User: The target is [ribosomal protein bS18]-alanine N-acetyltransferase: MRKEDLPDVLVIESLSFAEPWTDEMFVHELDSERFAASLVARADQGTGERIVGFLCAWIFSGELHINNLAVHPRYRGRGVASQLMDAILTCAYAKHVTVGYLEVRASNEAAAALYQSYGFQPIGRRRNYYEHPREDAIVMRRQPF

The starting binder is: GIRVQRVSQEELNDLLGAAAGDKFREELKALYRELRERADAIEDGEDSEEEKNAKLRALFDRQKKKQKRAMDKHGVDLDAVVAALADQ

Computed backbone of the complex, before any changes:
Amino acid sequence: MRKEDLPDVLVIESLSFAEPWTDEMFVHELDSERFAASLVARADQGTGERIVGFLCAWIFSGELHINNLAVHPRYRGRGVASQLMDAILTCAYAKHVTVGYLEVRASNEAAAALYQSYGFQPIGRRRNYYEHPREDAIVMRRQPF
Amino acid sequence: GIRVQRVSQEELNDLLGAAAGDKFREELKALYRELRERADAIEDGEDSEEEKNAKLRALFDRQKKKQKRAMDKHGVDLDAVVAALADQ
Repeated sequence: MRKEDLPDVLVIESLSFAEPWTDEMFVHELDSERFAASLVARADQGTGERIVGFLCAWIFSGELHINNLAVHPRYRGRGVASQLMDAILTCAYAKHVTVGYLEVRASNEAAAALYQSYGFQPIGRRRNYYEHPREDAIVMRRQPF
Repeated sequence: GIRVQRVSQEELNDLLGAAAGDKFREELKALYRELRERADAIEDGEDSEEEKNAKLRALFDRQKKKQKRAMDKHGVDLDAVVAALADQ
């Protein structure tokens, strides 16, 4: 089902307009996911597309918060994380974000390097933020956008 | 090549639950319901914008910790979840 095929019944009562509404507007309101910006990455594997990564973020009050970035182990080093980052930053620009934040395990040098290549810089450390294993987080910030 | 697609949080929760189990899915669903309710209360309140922003940051920080605890409780490794989904 394409976006333009969404039924008119998805209009909430307070927004019962005669004029057409964009697909994005209806889905966002009905989902009540005002803050969430969730992305999946898919790879063509010859027999169909497979999910090879995802990114979970929250956007609120002009701030981007990247909560999770996971990449299929066999697809690391193949641009999956970079394409997820490109997409979330494009979304953030469209929403007029002015500052971005994330946490990363202190030991995860590869992820930290990726985030630095996207303009995030270390600004602090949260002691024992992670579990299993217990580990500090490095807090990183991108500003300006 | 790689194609990136935006999905709803509900769709992502369903994907994660398919790989990690129904109990995890339900806990994650409850966490996001709580987040939505509390965030709405903050935004609908009478605080200044600066105060609302500070409260939202604190709320999201707490919800991040709850999500991490739920993943630990159910043995969820997000990279392994992605691998399991790719095999479907």

How does it sit?

Reply: All structures and outcomes here are computed, not measured. The binder's opening strand pairs with target Ser38, Val40 and Arg42. Its first helix covers target Phe54, its middle helices meet target Phe35, Trp58, Phe60 and Tyr129, and its last helix lies near target His72. Each trial applies swaps to the best binder so far, the parent.

User: The first trial is L56F. Binder Leu56 rests against target Phe60. What happens?

Reply: The design is about as likely to bind, by the model. Phenylalanine meets the same target ring, so its extra bulk apparently adds little.

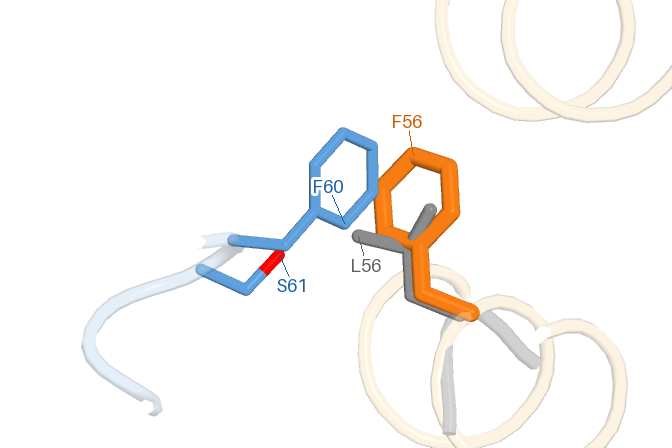
L56F beside target Phe60 and Ser61, with the old side chain gray, the new one orange and target residues blue. Dashes in these pictures mark polar contacts in a single prediction; the text follows the consensus of the predictions, so the two can differ.

User: What about L12Y with D61Y? Binder Leu12 touches target Ser38, Phe54 and Cys56, while binder Asp61 forms a salt bridge with target Arg126, near target Glu103.

Reply: The calculation has no clear preference. Tyr12 keeps leucine's partners, and Tyr61 lies against target Arg126 and Tyr129. New packing and relief from a nearby negative charge may offset the lost bridge.

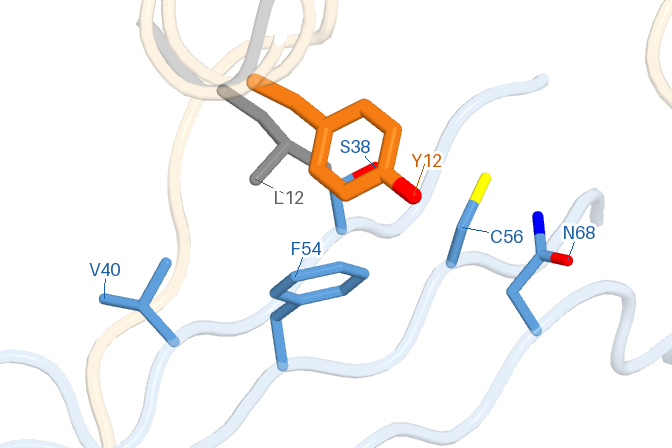
L12Y with target Ser38, Phe54 and Cys56.

User: And R36Y, F60Y and L85I? Binder Arg36 grazes target Ser32, binder Phe60 sits against target Phe35, Trp58 and Phe60, and binder Leu85 brushes target Ile51.

Reply: The modelled interface holds level. Tyr60 keeps the aromatic cluster, Tyr36 reaches target Phe35, and Ile85 settles on target Ile51. Binder Leu56 loses target Phe60, however, so gains and losses may cancel.

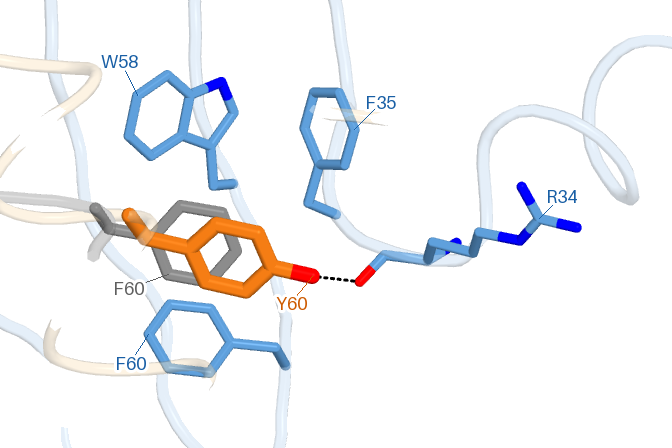
F60Y among target Phe35, Trp58 and Phe60.

User: How does I2H fare? Binder Ile2 contacts target Ala43, Val80 and Gln83.

Reply: It is neither favored nor disfavored by the calculation. Histidine keeps those neighbors, suggesting that this spot tolerates a more polar ring. The starting design remains the parent.

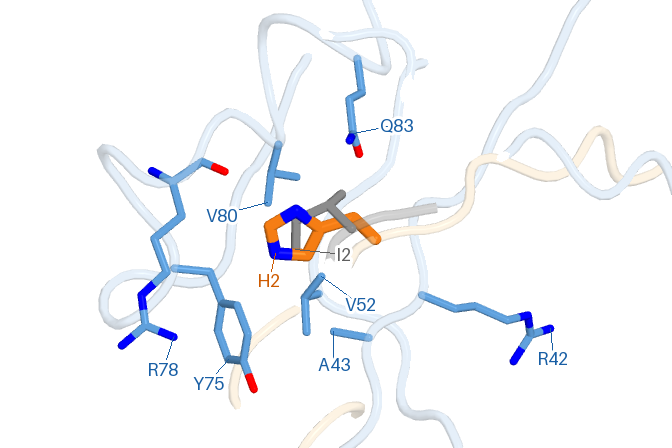
I2H near target Ala43, Val80 and Gln83.

User: Next is K68R. Binder Lys68 hydrogen-bonds to target Tyr129 and lies against it and target Tyr130.

Reply: The modelled interface improves, and this becomes the parent. Arg68 stays on both tyrosines and hydrogen-bonds to the backbone of target Tyr129. Its flat guanidinium group probably suits aromatic rings while offering more hydrogen-bond donors. Binder Leu35 and Arg36 also gain contact with target Phe35.

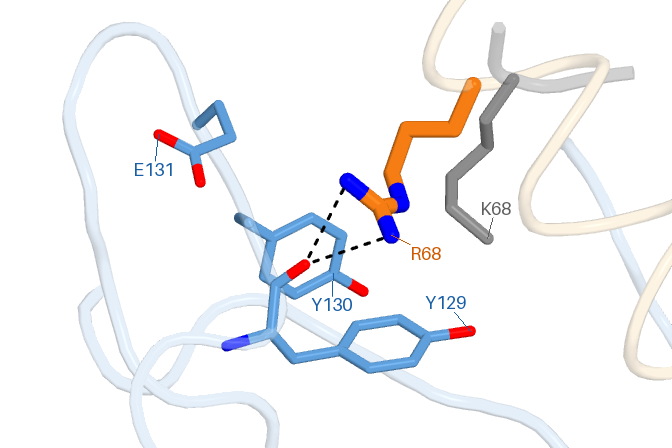
K68R beside target Tyr129, Tyr130 and Glu131.

User: What of Q5R with L16V? Binder Gln5 pairs its backbone with target Val40 and hydrogen-bonds to target Arg42. Binder Leu16 touches target Phe54.

Reply: This pair is more likely to bind, by the model, and both swaps carry forward. Arg5 keeps the backbone pairing but trades the other hydrogen bond for a like charge near target Arg42, while Val16 still meets target Phe54. Those contacts don't explain the gain. The last helix may seat better, as binder Val82 and Leu85 now engage target Val71 and Ile51.

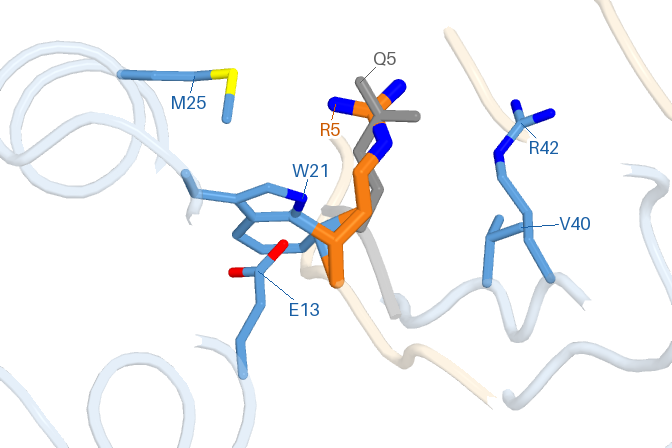
Q5R with target Trp21, Val40 and Arg42.

User: Now V4L and F60I. Binder Val4 nestles among target Leu39, Ala41, Gln83, Leu84 and Ala87, and binder Phe60 occupies the aromatic cluster.

Reply: The calculation disfavors them, so the parent stays. Leu4 loses target Leu39 and Ala87. Ile60 keeps the cluster and adds target His65, but has no ring. Leucine may fit the pocket less well than the compact, strand-friendly valine, or the cluster may prefer an aromatic partner; the trial cannot separate these.

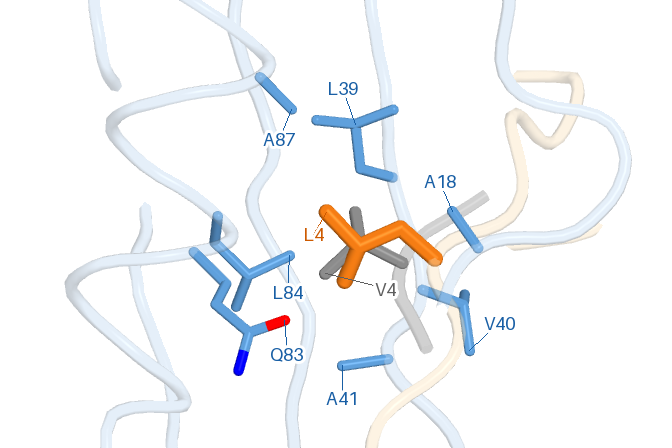
V4L among target Leu39, Ala41, Gln83, Leu84 and Ala87.

User: What about L12K, E43S and R57Y? Binder Leu12 covers target Ser38, Phe54 and Cys56. Binder Glu43 skims target Arg34, and binder Arg57 leans on target Phe60 and bridges to target Glu63.

Reply: The modelled interface deteriorates, and the swaps are dropped. Lys12 loses target Phe54, Ser43 makes only glancing contact, and Tyr57 exchanges its former partners for target His65 and Arg126. A charge on a hydrophobic patch and a missing salt bridge are both plausible costs.

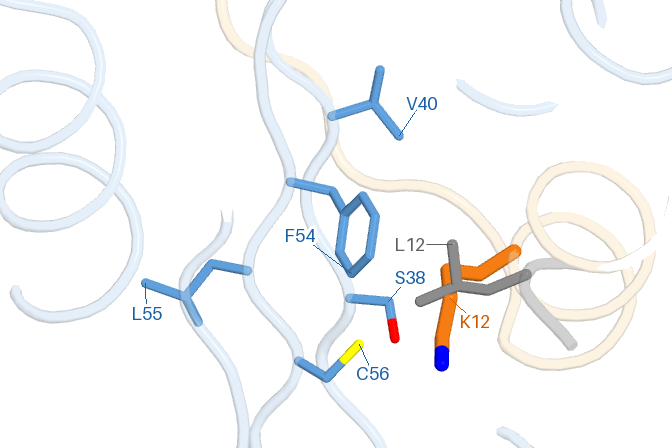
L12K near target Ser38, Phe54 and Cys56.

User: Then D40E, R68E and D72P? Binder Asp40 bridges to target Arg34, binder Arg68 holds target Tyr129 and Tyr130, and binder Asp72 grazes target Glu131 and His132.

Reply: The predicted chance of binding hardly moves. Glu40 has no stable partner, but binder Glu43 takes up a bridge to target Arg34. Glu68 still lies on the tyrosines and hydrogen-bonds to target Asn68, while Pro72 rests on target Glu131 and His132. Position 68 therefore seems not to require a positive charge, at least in this combination.

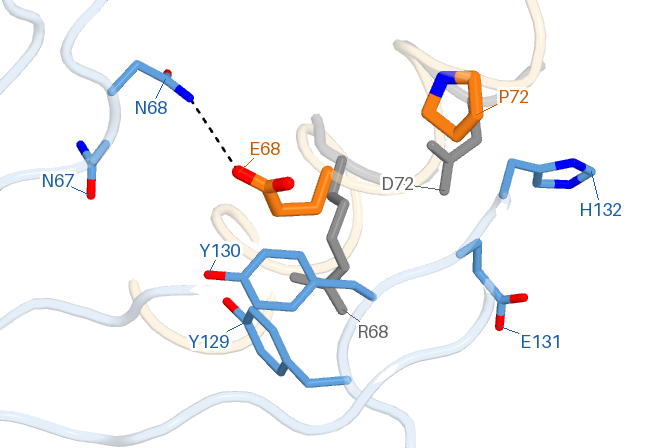
R68E and D72P with target Asn68, Tyr129, Tyr130, Glu131 and His132.

User: And D72A alone, removing the binder aspartate that brushes target Glu131 and His132?

Reply: The modelled interface is essentially unchanged. Alanine touches target His132, and the carboxylate appears dispensable. The parent still carries just K68R, Q5R and L16V.

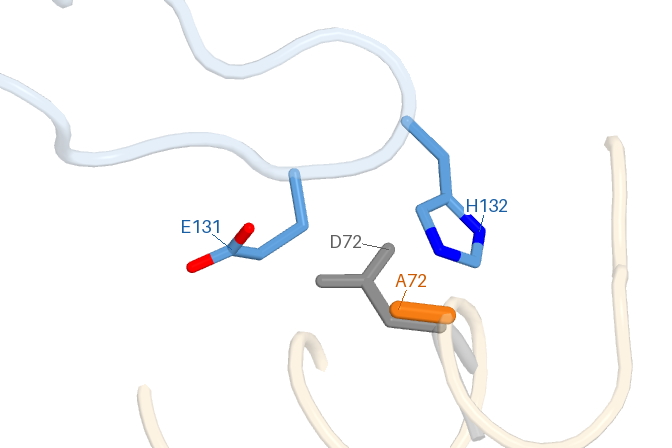
D72A beside target Glu131 and His132.

User: How about R5F, Q9H and A86E? Binder Arg5 pairs with target Val40. Binder Gln9 touches target Ala36 and hydrogen-bonds to target Ser38 and, through its backbone, target Glu33. Binder Ala86 contacts target Arg50.

Reply: This design is less likely to bind, by the model, and is set aside. Phe5 keeps the pairing and adds packing on target Val11 and Arg42, His9 loses the bond to target Ser38, and Glu86 bridges to target Arg50 and Arg74. Elsewhere, binder Asp44 loses its bridge to target Arg34, and binder Arg68 its bond to the target Tyr129 backbone. The losses may outweigh the additions, but no single swap can be blamed.

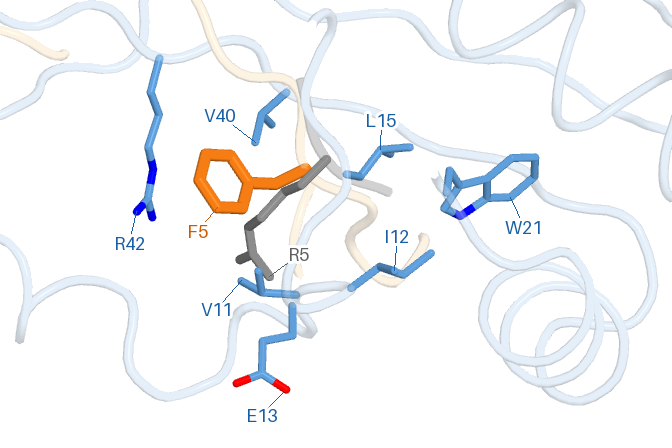
R5F with target Val11, Val40 and Arg42.

User: Next come Q9M, N13I and D72Y. Binder Gln9 meets target Glu33, Ala36 and Ser38, binder Asn13 has no lasting contact, and binder Asp72 skims target Glu131 and His132.

Reply: The calculation favors this set, making it the new parent. Met9 gives up the bond to target Ser38 but reaches target Cys56 and Trp58. Ile13 stays clear of the target, Tyr72 lies on target His132, and binder Arg69 gains a bridge to target Glu131. Added nonpolar packing could help, though the credit cannot be divided.

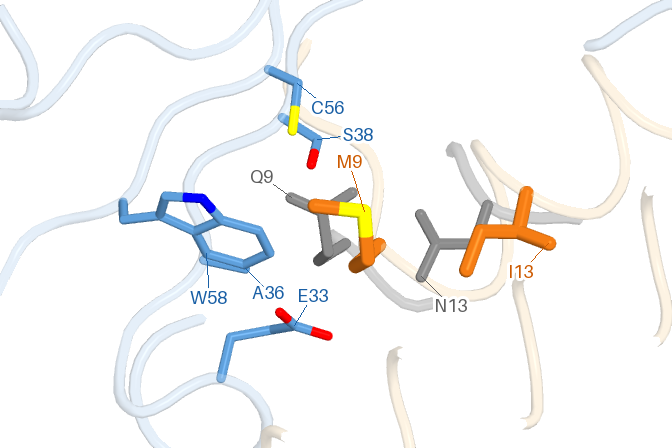
Q9M and N13I near target Ala36, Ser38, Cys56 and Trp58.

User: What do R6Q and A84I do? Binder Arg6 lies along target Trp21, Glu29 and Leu39 and hydrogen-bonds to the target Glu29 backbone. Binder Ala84 has no regular partner.

Reply: By the model, binding is about as likely as before. Gln6 retains only target Leu39, and Ile84 makes no stable contact. Arginine's longer reach seems unnecessary here.

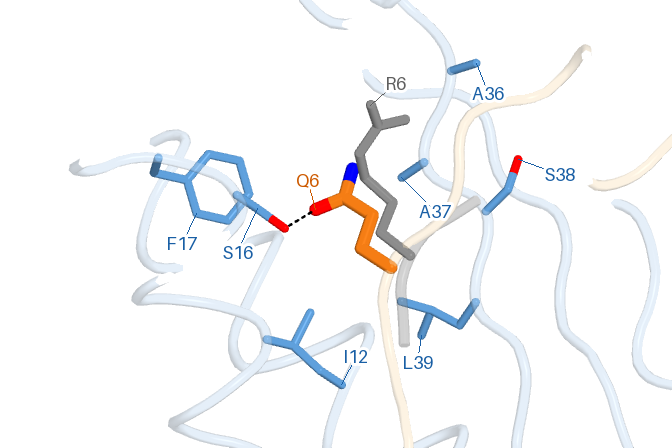
R6Q near target Ala36, Ser38 and Leu39.

User: And R3F? Binder Arg3 pairs its backbone with target Arg42 and bridges to target Glu49.

Reply: The calculation rates it level with the parent. Phe3 loses the bridge but keeps the pairing, which suggests that the backbone matters more than the charge here.

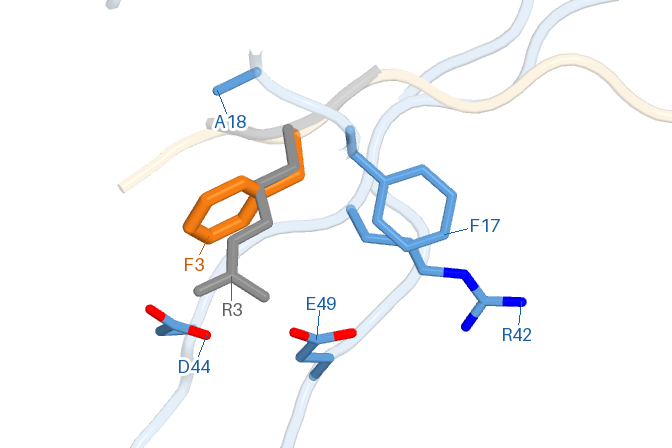
R3F beside target Arg42, Asp44 and Glu49.

User: What about the reversal M9Q? Binder Met9 contacts target Ala36, Cys56 and Trp58, with a backbone bond to target Glu33.

Reply: The modelled interface neither improves nor deteriorates, so the parent keeps Met9. Glutamine loses that packing but restores the hydrogen bond to target Ser38. Either chemistry appears to serve, so methionine alone is unlikely to explain the earlier gain.

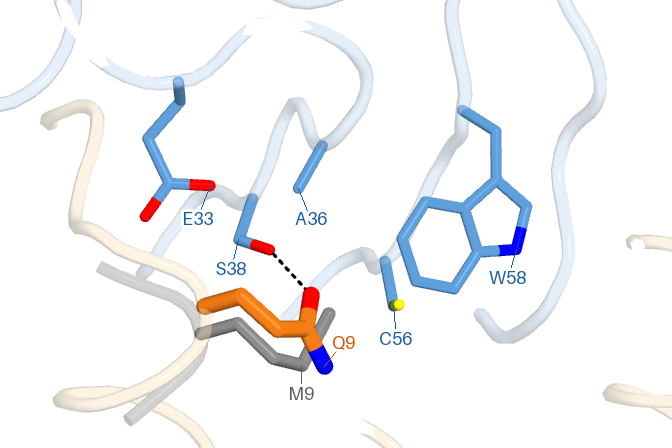
M9Q with target Glu33, Ala36, Ser38, Cys56 and Trp58.

User: Now Y72D and L78G. Binder Tyr72 rests on target His132, and binder Leu78 on target Phe54 and Asn68.

Reply: The pair is disfavored by the calculation and is not kept. Asp72 still touches target His132, but Gly78 only grazes target Phe54 and Ala70. Glycine probably leaves a hydrophobic gap and loosens the helix, although losing the tyrosine may also contribute.

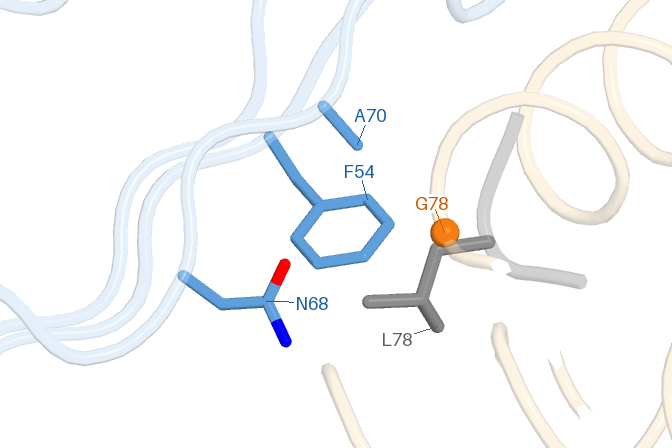
L78G near target Phe54, Asn68 and Ala70.

User: What happens with A20T, N53Q and A80T? Binder Asn53 touches target Ser61 and hydrogen-bonds to target Glu63. Neither alanine has a consistent target contact.

Reply: The calculation shows no real preference. The threonines remain off the interface, and the longer Gln53 keeps both partners, so this looks like a conservative exchange.

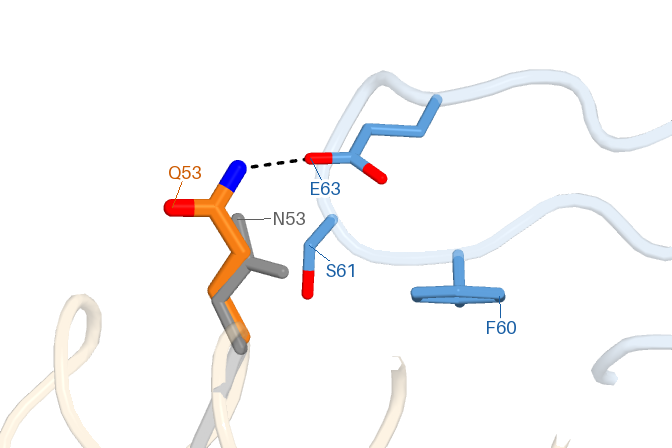
N53Q beside target Phe60, Ser61 and Glu63.

User: Which design is best overall?

Reply: The parent carrying Q5R, Q9M, N13I, L16V, K68R and D72Y. By the model it is far more likely to bind than the start, and its interface is predicted with confidence.

Its sequence is: GIRVRRVSMEELIDLVGAAAGDKFREELKALYRELRERADAIEDGEDSEEEKNAKLRALFDRQKKKQRRAMYKHGVDLDAVVAALADQ

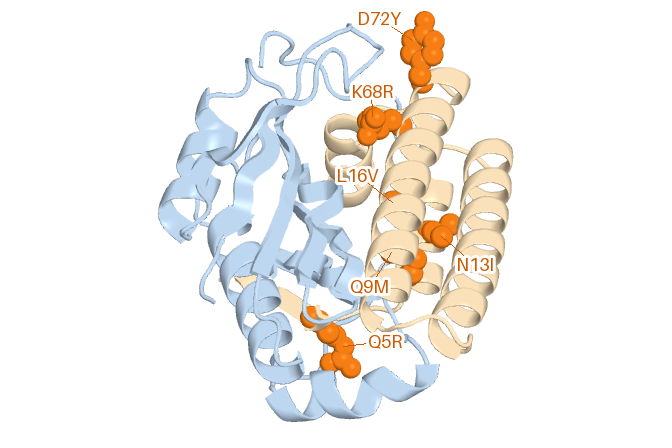
The final complex, with the target pale blue, the binder pale orange and side chains that differ from the start as orange spheres.

User: So what does this target want from a binder?

Reply: The predictions favor a strand whose positions 3, 5 and 7 pair with target Arg42, Val40 and Ser38, with a compact valine at binder position 4 beside target Leu39 and Ala87. They favor hydrophobic cover for target Phe54 from binder positions 12, 16, 78 and 82, and an aromatic ring at binder position 60 against target Phe35, Trp58 and Phe60.

Arginine is preferred over lysine at binder position 68, beside target Tyr129 and Tyr130. The best design also pairs binder Arg57 with target Glu63, offers acidic side chains to target Arg34, and places binder Tyr72 on target His132. Binder positions 2, 3, 6, 9 and 56 tolerate the alternatives tried.

The predictions caution against leucine at binder position 4, lysine at 12, tyrosine at 57, isoleucine at 60, glycine at 78, and the combination of R5F, Q9H and A86E. Each of these swaps came with others, so their individual costs remain inferences.